The target was an HTH cro/C1-type domain-containing protein from Verrucomicrobiota.

Target sequence: MSRTHNKTSLPRFSALPKTYETLCRLHMPRTIHDGIELEAATEIIDLMAGHKLTKDQEDYLTTLADLVAVYEENHIDQLPKLKPHEFLAAHLDNIGMSATAWGKLIGIDRSTASRLLRGERKFNTDHIRKTAEALHIDAGLMI

Starting nanobody, numbered sequentially along the chain: DVQLQASGGGSVQAGGSLRLSCVASQNIFEFGLVGWYRQVPGSQRERVALILGDSISYAGSVEGRFTISRDNAKNSIYLQMNNLKPEDSAVYYCRALYGRLYWGQGTQVTVSS

All structures and outcomes were computed predictions, and none was confirmed by experiment.

## Variant 1: Y58Q/R95N

Predicted binding was examined for Y58Q/R95N, and the result was a loss relative to the starting design. In the binder, Arg95 of CDR3 had formed a salt bridge with target Glu43, while Tyr58 of CDR2 had grazed target Thr8 and Ser9. Neither new residue held a contact, and the nanobody docked differently. Losing the charge pair was the likelier cause, although the replacements were not separated.

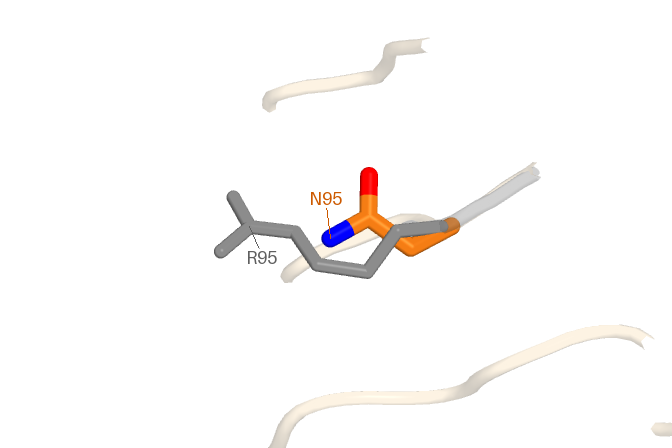
R95N, with the old binder laid onto the new pose and no target residue near enough to draw (close-ups show old side chains gray, new ones orange and target residues blue). Throughout, dashed lines are the polar contacts of just the one model drawn; only those that persist from model to model count as bonds in the text.

## Variant 2: G32A

Scoring of G32A placed its predicted binding below that of the starting design. This CDR1 position brushed target Leu26 with either residue, and binder Leu97 even gained packing against target Ala40, so the contacts did not explain the loss.

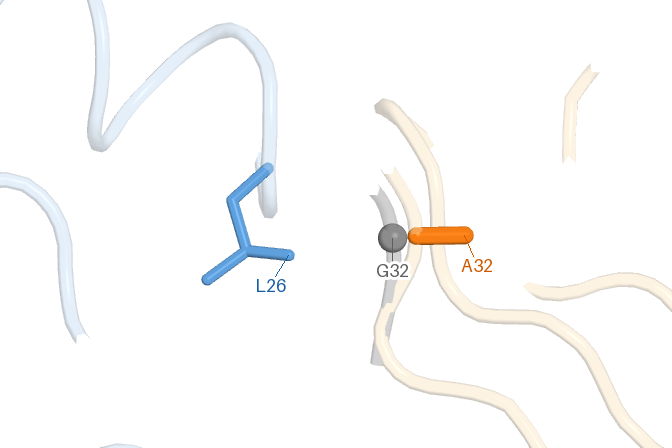
G32A beside target Leu26.

## Variant 3: L33M/L101A

Our model suggested that L33M/L101A enhanced recognition of the target, and it became the best design so far. In CDR1, Met33 kept leucine's packing against target Pro11 and also reached target Leu47, plausibly because its chain is longer and more flexible. In CDR3, Ala101 gave up leucine's contacts with target Ile36 and Ala40. Elsewhere, binder Ser57 lost its packing against target Pro11, and binder Arg100 no longer lay near the like charge of target Arg30.

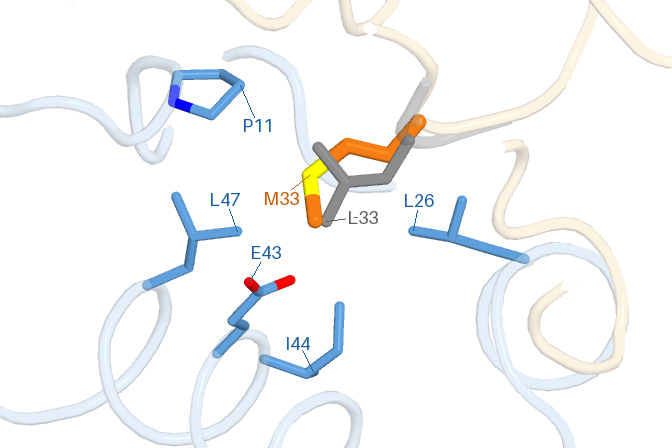
L33M among target Pro11, Leu26, Glu43, Ile44 and Leu47.

## Variant 4: S57A/G99S

Our model estimated that S57A/G99S greatly diminished binding, and it gave no reliable placement. Ser57 of CDR2 had hydrogen-bonded to the backbone of target Ser9, and Gly99 of CDR3 had bonded backbone to backbone with target Arg25, Leu26 and Met28. Removing the hydroxyl or crowding that close approach with a side chain could each have been responsible.

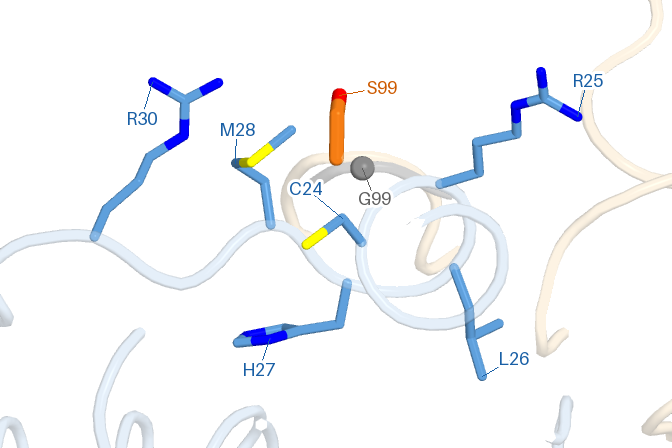
G99S laid onto the earlier pose, near target Arg25, Leu26, His27 and Met28.

## Variant 5: M33L

Predicted binding was examined for M33L, and the result was a large loss relative to the best design so far. Binder Met33 had spanned target Pro11 and Leu47, whereas the leucine variant could not be docked with confidence. This reversal isolated the value of methionine alongside Ala101, and suggested that Leu33 had originally depended on support from binder Leu101.

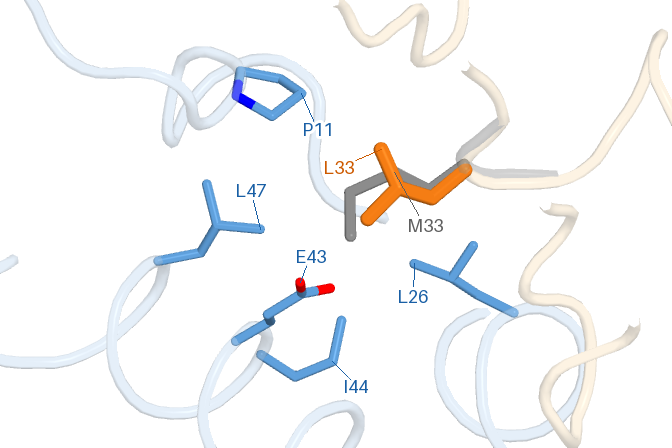
M33L laid onto the earlier pose, near target Pro11 and Leu47.

## Variant 6: L52W

Scoring of L52W placed its predicted binding far below that of the best design so far. Leu52 of CDR2 had nestled among target Pro11, Ala15, Leu16 and Leu26, and no dependable complex emerged with tryptophan. Although also hydrophobic, the rigid indole was probably too large for this patch.

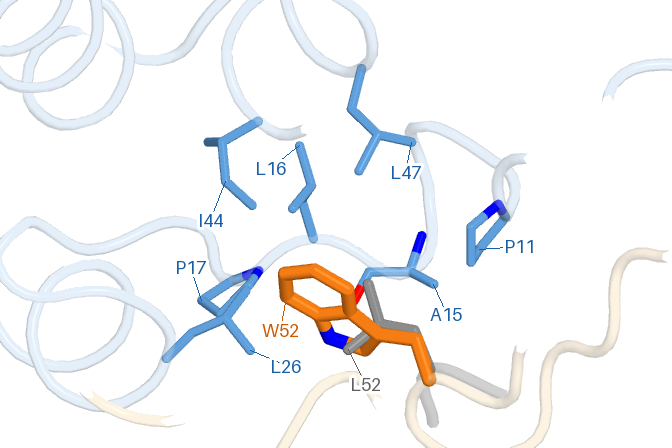
L52W laid onto the earlier pose, among target Pro11, Ala15, Leu16 and Leu26.

## Variant 7: R95H

Our model suggested that R95H severely hindered recognition of the target. The salt bridge to target Glu43 disappeared, binder His95 found no lasting partner, and the binding mode changed. Histidine is shorter and mostly uncharged at neutral pH, so this single replacement pointed to a need for arginine's charge, reach or both.

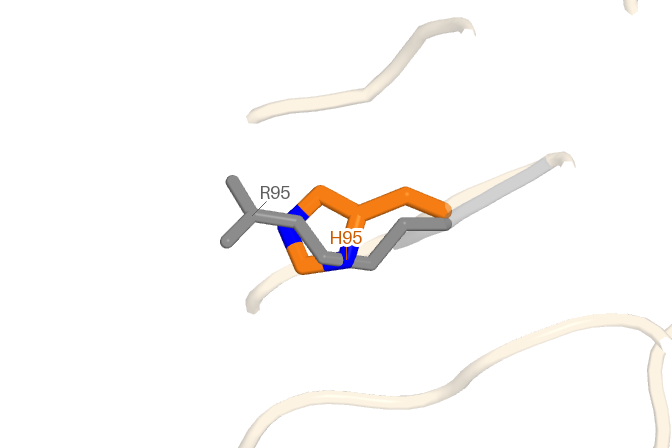
R95H, with the old binder laid onto the new pose and no target residue in range.

## Variant 8: F31L

Our model estimated that F31L left binding about unchanged, and it was not kept. Both side chains at this CDR1 position only skimmed target Leu26, suggesting that the aromatic ring contributed little.

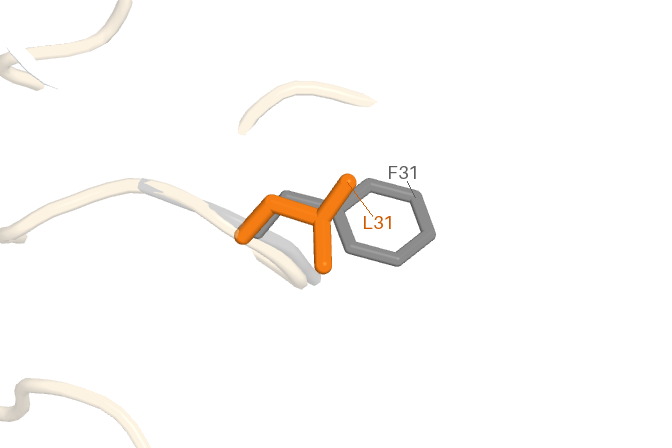
F31L, with no target residue near enough to draw.

## Variant 9: M33V

When predicted binding was examined for M33V, the result was a large loss. The nanobody adopted another pose, in which Val33 merely grazed target Arg3 and the packing against target Pro11 and Leu47 was gone. Short, branched valine presumably could not span those two residues.

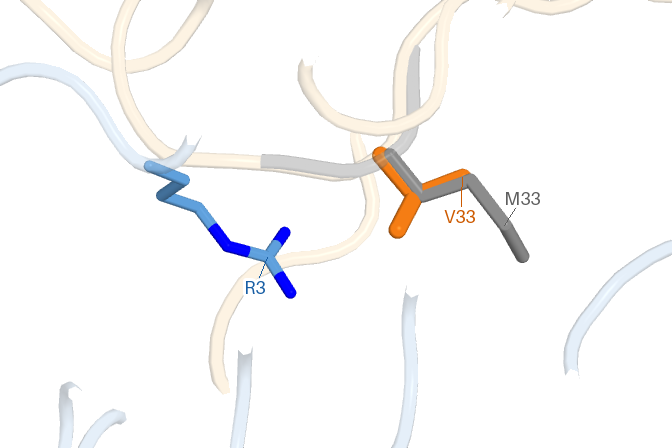
M33V near target Arg3, with the old binder laid onto the new pose.

## Variant 10: S55F/R95Y

Scoring of S55F/R95Y placed its predicted binding far below that of the best design so far. Ser55 of CDR2 had rested against target Pro11 and hydrogen-bonded to the backbone of target Arg12. In an altered pose, binder Phe55 only brushed target Ala49, and binder Tyr95 made no stable contact. Losing the bridge to target Glu43 may have sufficed, leaving the effect of Phe55 uncertain.

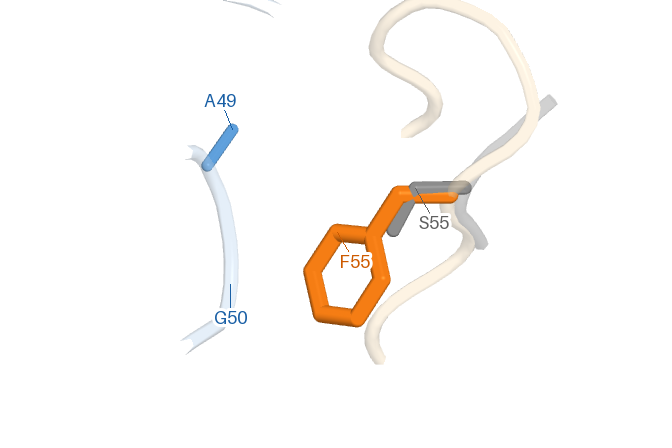
S55F near target Ala49 and Gly50, with the old binder laid onto the new pose.

## Variant 11: M33V/Y98L

Our model suggested that M33V/Y98L strongly hindered recognition, with no trustworthy docking. Binder Met33 had contacted target Pro11 and Leu47, and Tyr98 of CDR3 had leaned against target Arg25. Because M33V was already damaging alone, little could be concluded about Y98L.

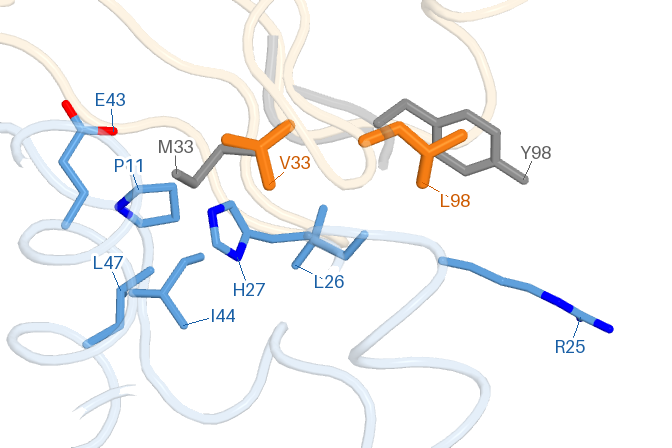
M33V/Y98L laid onto the earlier pose, near target Pro11, Arg25 and Leu47.

## Variant 12: S57F/Y58L

Our model estimated that S57F/Y58L sharply diminished binding, and the placement became uncertain. Binder Ser57 had fitted against target Ser9 and Leu10, while binder Tyr58 had been peripheral. Phenylalanine adds bulk and, like alanine earlier, lacks serine's hydrogen-bonding hydroxyl, a plausible cause that this pair did not isolate.

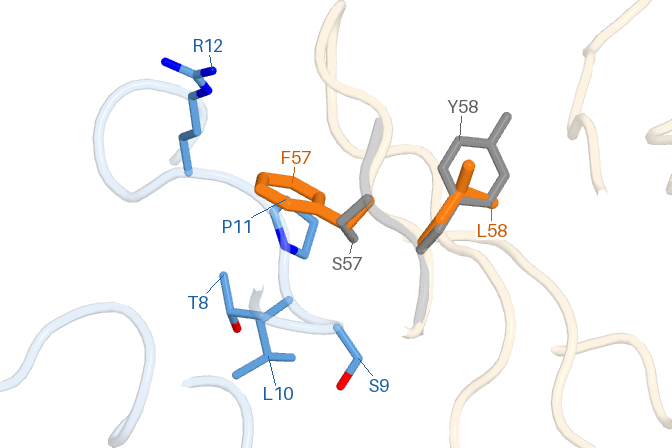
S57F/Y58L laid onto the earlier pose, along target Thr8 to Arg12.

## Variant 13: Y58F/R100Q

Predicted binding was examined for Y58F/R100Q, and the result was a gain, so both replacements were carried forward. Binder Phe58 grazed target Thr8 and Ser9 as tyrosine had, and CDR3 position 100 had no persistent contact before or after. The contacts therefore did not explain the gain, and neither replacement could be credited alone.

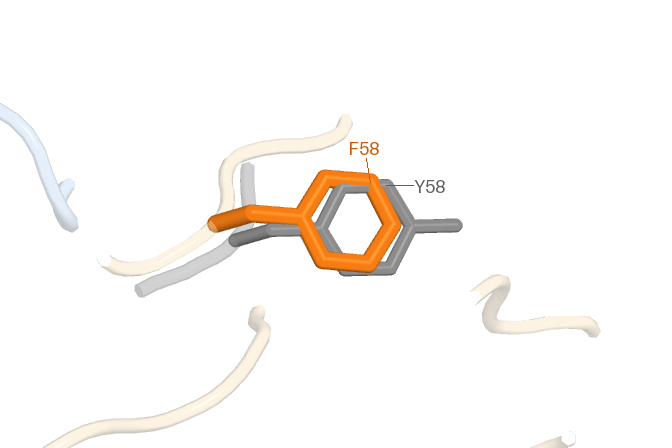
Y58F, with no target residue near enough to draw.

## Variant 14: A59Q/L97S

Scoring of A59Q/L97S placed its predicted binding far below that of the best design so far, without a reliable pose. Ala59 of CDR2 had scarcely met target Ser9, but Leu97 of CDR3 had packed against target His27 and Ile44. Exchanging that nonpolar contact for a small polar serine was the more probable cause.

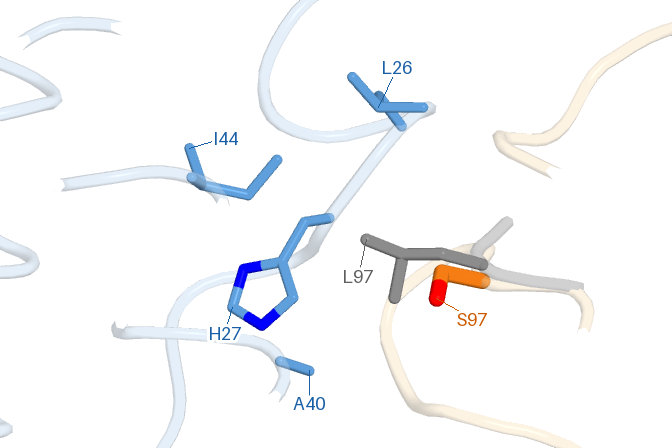
L97S laid onto the earlier pose, near target Leu26, His27, Ala40 and Ile44.

## Variant 15: F31E

Our model suggested that F31E enhanced recognition of the target, and it was kept. Binder Glu31 only skimmed target Leu26, as phenylalanine and leucine had, so its own contacts offered no explanation. Elsewhere, binder Arg47 gained packing against target Glu43, perhaps through a small adjustment in fit.

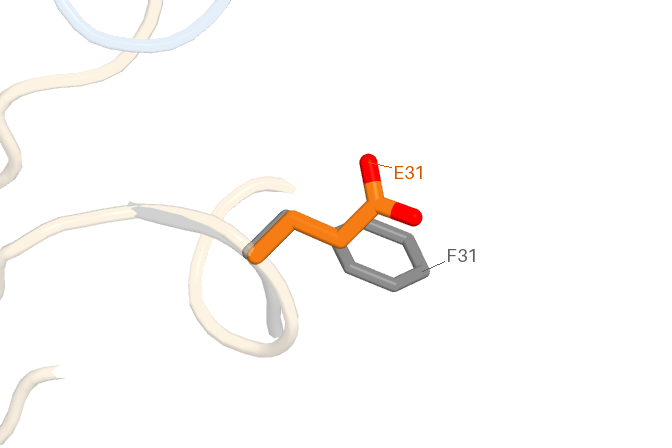
F31E, with no target residue near enough to draw.

## What the predictions favored

The best design overall carried F31E/L33M/Y58F/R100Q/L101A. It was predicted to bind far better than the starting nanobody, with a confidently modelled interface.

Final sequence: DVQLQASGGGSVQAGGSLRLSCVASQNIFEEGMVGWYRQVPGSQRERVALILGDSISFAGSVEGRFTISRDNAKNSIYLQMNNLKPEDSAVYYCRALYGQAYWGQGTQVTVSS

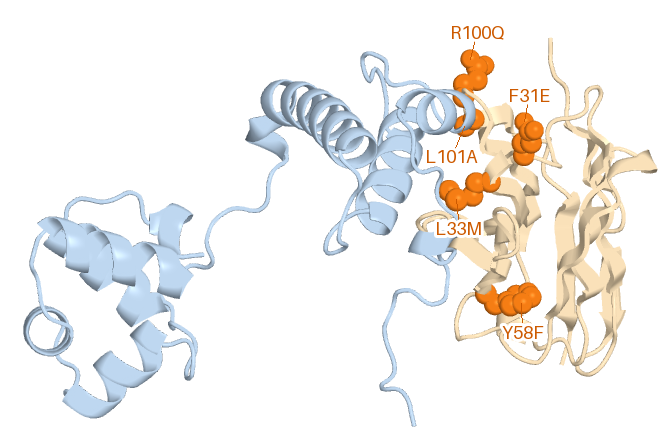
The final complex, with the target pale blue, the binder pale orange and the changed side chains as orange spheres.

The predictions favored closely fitted nonpolar side chains around target Pro11, supplied by binder Met33, Leu50 and Leu52. Long, flexible Met33 also reached target Leu47, while binder Leu97 covered target His27 and Ile44.

Acidic residues on a target helix were met by positive and polar partners. Binder Arg47 and Arg95 formed salt bridges with target Glu43, framework Tyr37 hydrogen-bonded to it, and framework Arg45 paired with target Glu39. Small residues suited the target's backbone, with binder Ser55 and Ser57 along the loop from Ser9 to Arg12, and binder Gly99 against target Arg25, Leu26 and Met28.

Single replacements in the binder argued against leucine or valine in place of Met33, tryptophan at 52, histidine at 95 and, less strongly, alanine at 32. Evidence for preserving Ser55, Ser57, Leu97 and Gly99 came only from their contacts and from paired replacements. The predictions favored keeping this core intact and varying peripheral binder positions such as 31, 58 and 100.